User: The target is a thioesterase from Pseudomonadota: MSRIKIDIPETIHFTTQLTAQIGDINYGNHVSNDAFLRMAHEARLRFLMHFSYSEMNIEGAGLIMADAAIQFLSQAFYADVLNVHVSVTHIGRAGFTLVYIFEHADDQKAIARIQNGMVFFDYDAQTVTPTPEAFKNLFA

The starting binder is this nanobody: QLQLVESGGGLVQAGGSMRLSCAASGSSYTNSMGWHRQAPGKQRELVAAIYEESTAYDDSVKGRFTISRDNTKNTVYLQMNSLKVEDTAVYYCARPESPFSGKQYWGQGTQVTVSS

Backbone model:
């Protein structure tokens, strides 16, 4: 059985800060494993808005998530401020990969890493579409 | 509805400077606004964007262009320095309706022509 390993990308395209809230805390008194996926979603929305995009309109194309992988490195706790570094990697014919690096804002200790496979999608036609050229040019 | 109006375009010599303005009329709680450009025969591309306090730039304009905002005038600016002939395009400002919607609001565009 191979263990998930997510490498830190060479280029960081966007950074935001999130504060762990009570809804993120599990019975073990730390940020729950699934809360990181919700935090990644918030970071993705901010990332897209930072580039004047939305999840339904990136150069005319929408997005769907094809997969997710998570690597847990250390715990985070209530009211912790986390840096979330967002990178576009592996731009392909019809999609790309997003990598999210979570670390404590105060000492940059590694918390978690998330990888999302994203696919460009036309919701009207219900079909996968090519990666927009302007998107490739912006992040290549 | 929200309307976006660009101004400030025109003819400028290479190496020169120009400032574009995008005035929004109507109610706006947008945290995102972008400048896009379309050169003849090319696809429209994002040039610069501003979201709250953060800014993003296409690599071809980094260090030369600066996006800024004056919330009291509901206006976003694009300061363009060290202009090149390749910067010749129609420049549009745009704002997504929301982080989820496919709808964007667009201005009519302003022509920027950089002569050698």
């Amino acid at each position: 059985m191979s263990r998930i390993k997510i490498d830190i990308p060479e280029t960081i395209h966007f950074t935001t800060q999130l504060t762990a809230q009570i809804g993120d805390i599990n019975y073990g008194n730390h940020v729950s494993n699934d809360a990181f996926l919700r935090m990644a979603h918030e970071a993705r929305l901010r990332f897209l808005m930072h580039f004047s995009y939305s999840e339904m309109n990136i150069e005319g194309a929408g997005l769907i998530m094809a997969d997710a992988a998570i690597q847990f490195l250390s715990q985070a706790f209530y009211a912790d401020v986390l840096n979330v570094h967002v990178s576009v990697t592996h731009i392909g014919r019809a999609g790309f990969t997003l990598v999210y690096i979570f670390e404590h804002a105060d000492d940059q200790k590694a918390i978690a890493r998330i990888q999302n496979g994203m696919v460009f999608f036309d919701y009207d036609a219900q079909t996968v579409t090519p990666t927009p050229e302007a998107f490739k040019n912006l992040f290549a | 509805q929200l309307q976006l109006v660009e101004s400030g375009g025109g003819l400028v010599q290479a190496g020169g400077s120009m400032r574009l303005s995008c005035a929004a009329s109507g109610s706006s709680y947008t945290n995102s606004m972008g400048w896009h450009r379309q050169a003849p025969g090319k696809q429209r591309e994002l040039v610069a964007a501003i979201y709250e306090e953060s800014t993003a730039y296409d690599d071809s304009v980094k260090g030369r262009f600066t996006i800024s905002r004056d919330n009291t005038k509901n206006t976003v600016y694009l300061q363009m320095n060290s202009l090149k002939v390749e910067d010749t395009a129609v420049y549009y400002c745009a704002r997504p309706e929301s982080p989820f919607s496919g709808k964007q609001y667009w201005g009519q565009g302003t022509q920027v022509t950089v002569s050698s």

Expert: All structures and binding changes here are computed predictions, not measurements.

User: The first round is A49N/Y51E. In the binder's CDR2, A49 rests against target F51, and Y51 against target R46, M49 and H50. Is the pair likely to make the binder stickier?

Expert: Yes, likely stickier, so it becomes the incumbent, the design to build on. N49 hydrogen-bonds to the backbone of target M49 and H50 and touches S52, while E51 packs only against M49. Binder T30 also gains contact with M49, and binder Q104 a hydrogen bond to S52. The new bonds may outweigh the lost packing, though neither mutation is isolated.

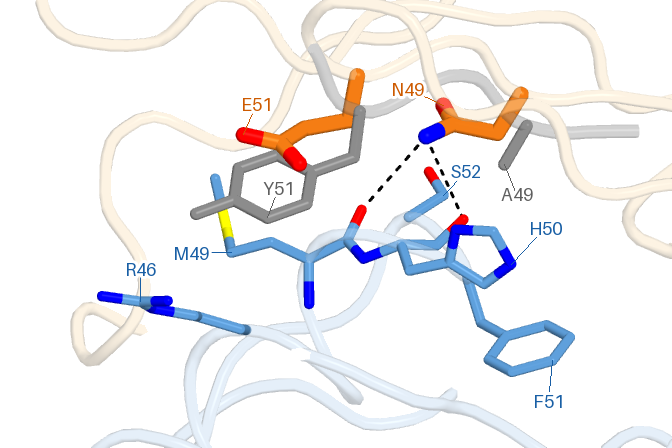
A49N/Y51E near target M49, H50 and F51, with old side chains gray, new ones orange and target residues blue. Here and below, any dashes link polar atoms that lie close in one sampled model; a bond that most other predictions lack is treated as absent in the text.

User: P99, in CDR3, lies against target L45 and M49 and shares a backbone hydrogen bond with E55. How does P99E stack up against the incumbent?

Expert: Far behind in predicted binding, with no reliable pose. A flexible, charged side chain probably suits this hydrophobic patch less than proline's rigid ring.

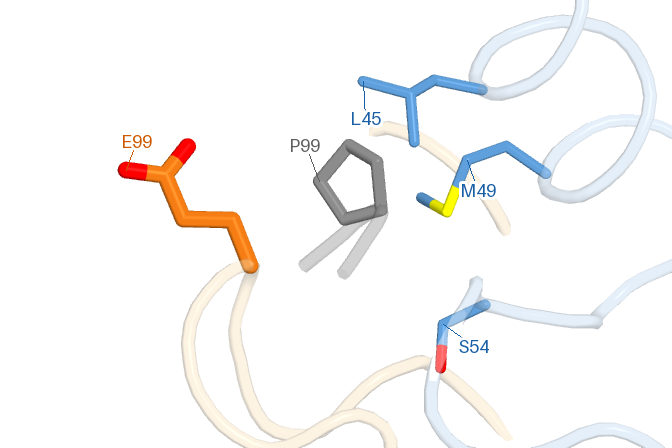
P99E laid onto the earlier pose, near target L45, M49 and S54.

User: Q104, in CDR3, hydrogen-bonds to the backbone and side chain of target S52. How does Q104K fare?

Expert: It is predicted to fare better, and is kept. K104 retains both bonds and also packs against S52, so its long aliphatic stem may give a closer fit.

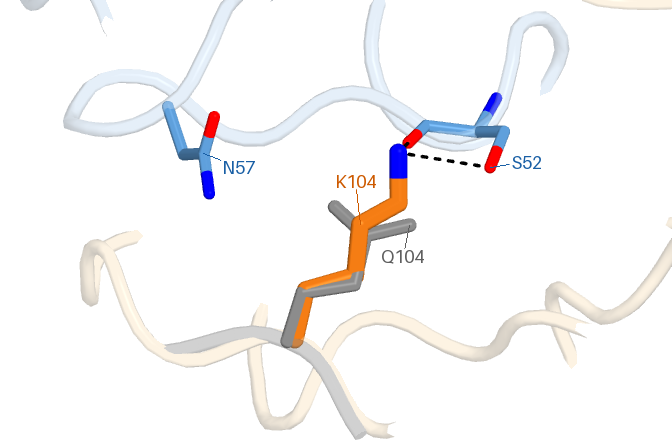
Q104K near target S52 and N57.

User: In CDR2, E51 now only grazes target M49 and H50, and T55 grazes H50. Judge E51Y/T55Q: does binding drop?

Expert: No, predicted binding climbs, and both mutations carry forward. The restored tyrosine covers target R46, M49 and H50, binder P96 gains contact with M49, and Q55 still just brushes H50. The broad aromatic ring is the likelier contributor, although the mutations come together.

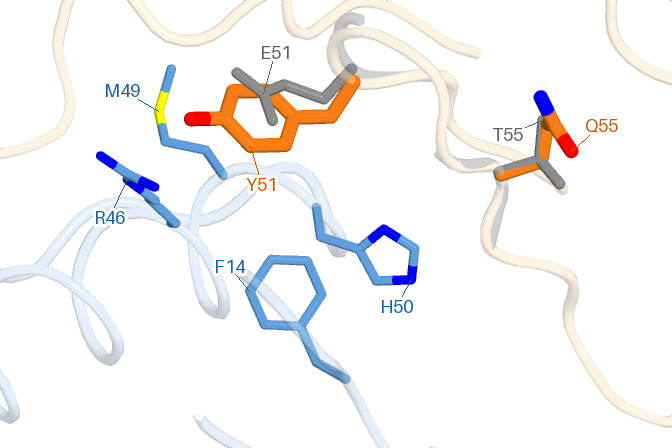
E51Y/T55Q near target R46, M49 and H50.

User: In CDR3, S98 skims target M49 and S54, while P99 meets target L45, M49 and E55. Is S98T/P99N likely to make the binder stickier?

Expert: No, likely much less sticky. T98 makes no stable contact, N99 keeps only target M49, and binder P96 loses target S52. Removing proline may loosen the loop, but S98T could share the blame.

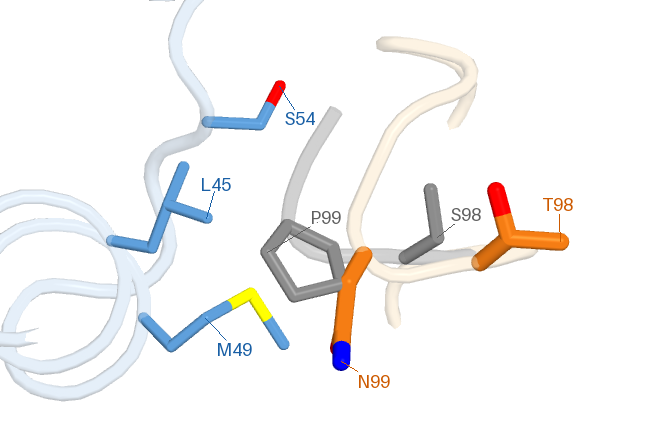
S98T/P99N near target L45, M49 and S54.

User: T30, in CDR1, touches target M49, and binder Y51 spans target R46, M49 and H50. How does T30Y/Y51Q stack up?

Expert: Far behind the incumbent in the prediction, with no dependable pose to inspect. Crowding at binder position 30 or losing the ring at 51 could be responsible.

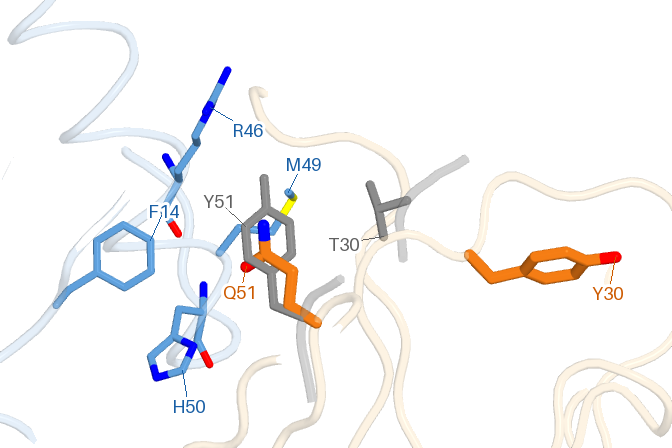
T30Y/Y51Q near target R46, M49 and H50.

User: Binder S54, in CDR2, hydrogen-bonds to target H50, which binder Y51 also touches. How does Y51W/S54A fare?

Expert: It is predicted to fare much worse, and its placement is uncertain. Tryptophan may be too bulky, and alanine lacks serine's bonding hydroxyl, but these effects cannot be separated.

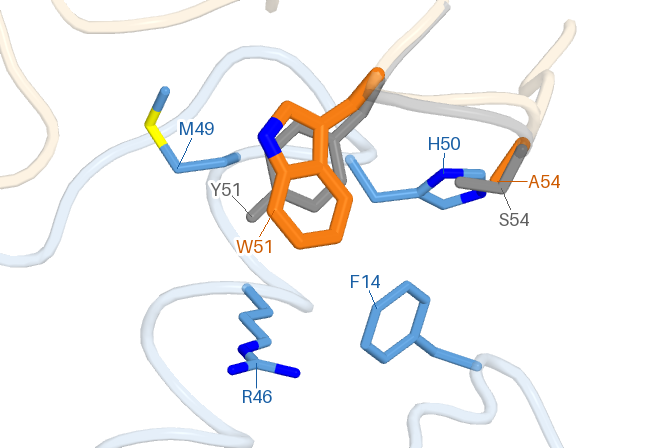
Y51W/S54A near target R46, M49 and H50.

User: Judge S54N alone, which replaces that same partner of target H50: does binding drop?

Expert: Yes, predicted binding drops. N54 loses the hydrogen bond and merely brushes target F14, T15 and H50, while binder framework residue L46 loses target L138. Polarity alone seems insufficient; serine's short reach probably positions the bond.

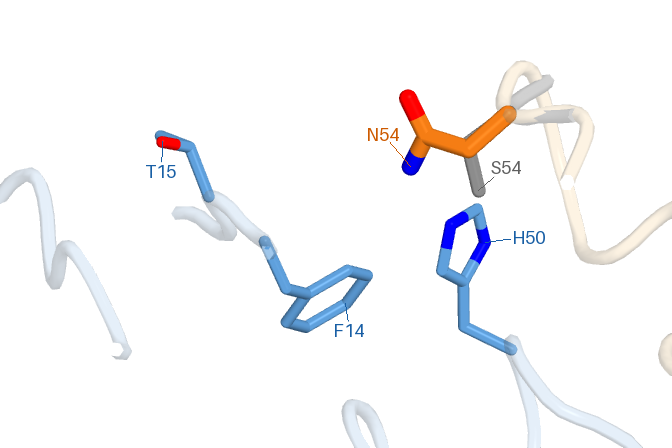
S54N near target F14, T15 and H50.

User: Binder S54 bonds to target H50, and binder S98 lightly touches target M49 and S54. Is S54G/S98D likely to be stickier?

Expert: No, likely far less sticky, and no convincing pose emerges. Glycine removes the hydroxyl and aspartate adds charge near the interface; either might hurt.

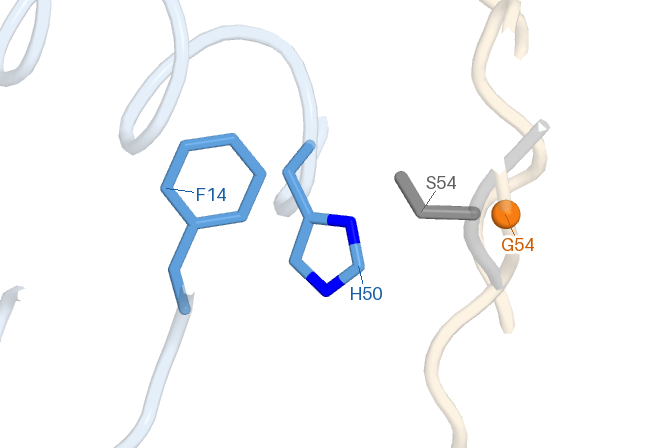
S54G laid onto the earlier pose, near target F14 and H50.

User: Binder Y51 covers target R46, M49 and H50, and binder K104 bonds to target S52. Where does Y51V/K104S stand against the incumbent?

Expert: Far behind in modelled binding. V51 only grazes target M49 and H50, and S104 gives up the S52 bonds for a faint touch on target N57. Packing of binder S32 against M49 and binder L46 against target L138 also disappears. Both replacements are probably too short.

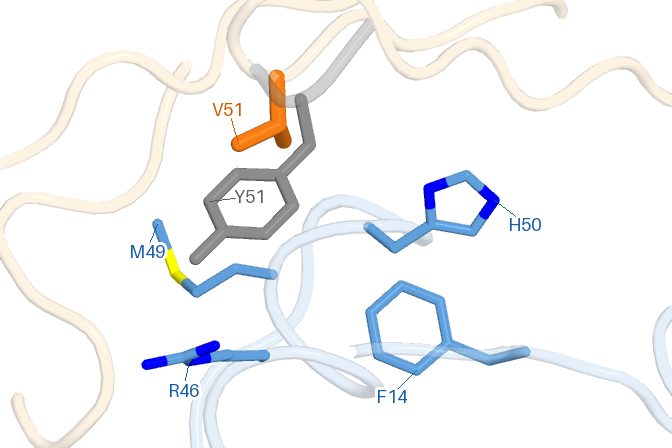
Y51V near target R46, M49 and H50.

User: G102, in CDR3, hydrogen-bonds through its backbone to target N57. How does G102P fare?

Expert: It is predicted to fare better and becomes the incumbent. P102 keeps the bond and adds packing against target M56. Its ring offers methionine a nonpolar surface and may also stiffen the loop.

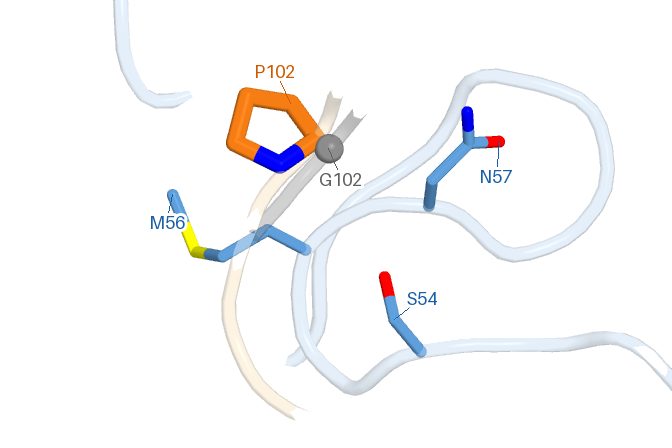
G102P near target S54, M56 and N57.

User: Judge Y51V alone, replacing the ring that lies on target R46, M49 and H50: does binding drop?

Expert: Yes, predicted binding drops sharply, leaving no trustworthy pose. This mutation is damaging by itself, probably because small, branched valine cannot cover the same surface.

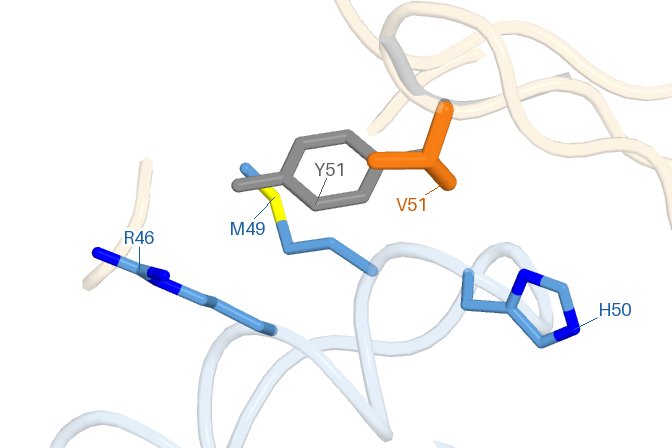
Y51V laid onto the earlier pose, near target R46, M49 and H50.

User: F100, in CDR3, leans on target L45. Is F100L likely to make the binder stickier?

Expert: No, likely unchanged, so F100 stays. L100 touches target L45 and E55, while binder T30 loses target M49. Hydrophobic contact seems to matter more here than aromaticity.

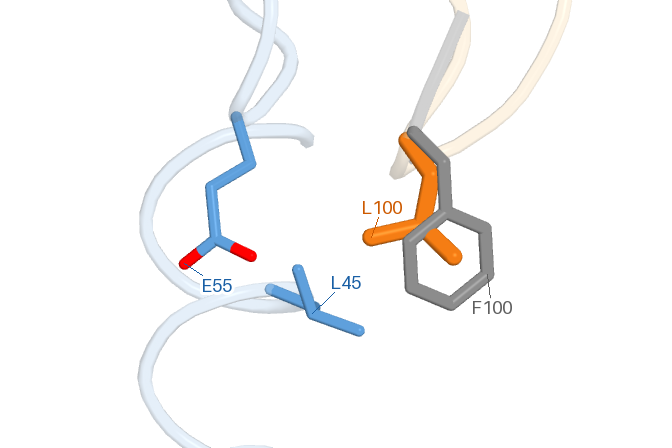
F100L near target L45 and E55.

User: In CDR2, N49 bonds to the backbone of target M49 and H50, and A56 nestles against target H50 and F51. How does N49H/A56L stack up?

Expert: It is predicted to fall far behind, without a credible pose. Histidine may not reproduce asparagine's bonding geometry, and leucine may overfill alanine's space.

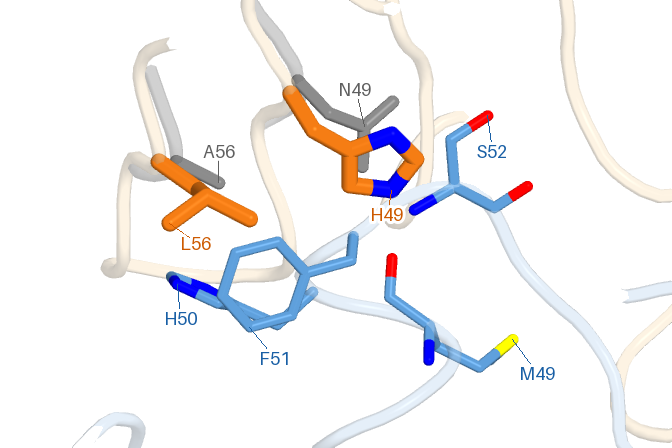
N49H/A56L laid onto the earlier pose, near target M49, H50, F51 and S52.

User: Binder S54 bonds to target H50, and binder P99 engages target L45, M49 and E55. How does S54Y/P99V fare?

Expert: Much worse, by prediction. Y54 trades the H50 bond for one to target T16 and packs against F14, T16 and H50, while V99 preserves proline's contacts. The contacts do not readily explain so large a loss.

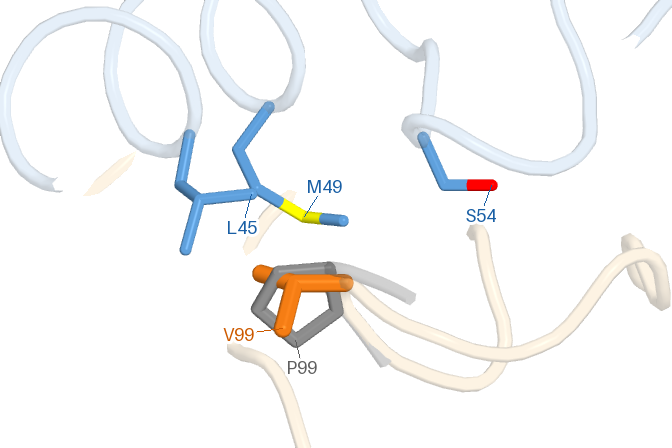
P99V near target L45, M49 and S54.

User: Which design is best overall, and what does this target want?

Expert: The best carries A49N/T55Q/G102P/Q104K and is predicted to bind far better than the start, with a confidently modelled interface: QLQLVESGGGLVQAGGSMRLSCAASGSSYTNSMGWHRQAPGKQRELVANIYEESQAYDDSVKGRFTISRDNTKNTVYLQMNSLKVEDTAVYYCARPESPFSPKKYWGQGTQVTVSS

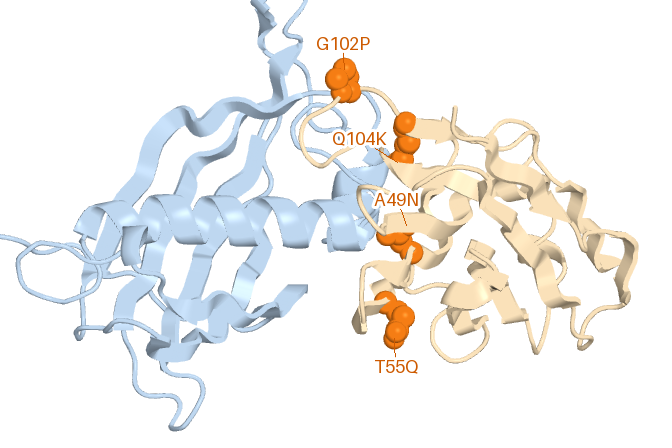
The final complex, with the target pale blue, the binder pale orange and side chains that differ from the start as orange spheres.

The predictions favor gripping the target's helical residues L45, R46, M49, H50 and F51 together with the loop from S52 to N57. Against the helix, they favor binder asparagine at 49 for backbone hydrogen bonds, tyrosine at 51 for broad packing, serine at 54 for bonding to H50, and probably a small residue at 56. Binder T30, S32 and L46 add support, while Q55 has no demonstrated benefit of its own.

In CDR3, they favor proline at 99 against target L45 and M49, phenylalanine or leucine at 100, proline at 102 against target M56, and lysine at 104 for target S52.

They disfavor glutamate at binder position 99, valine at 51 and asparagine at 54. Every other replacement of P99 or S54 also loses, as does enlarging T30 or A56, though only in pairs that leave the cause uncertain.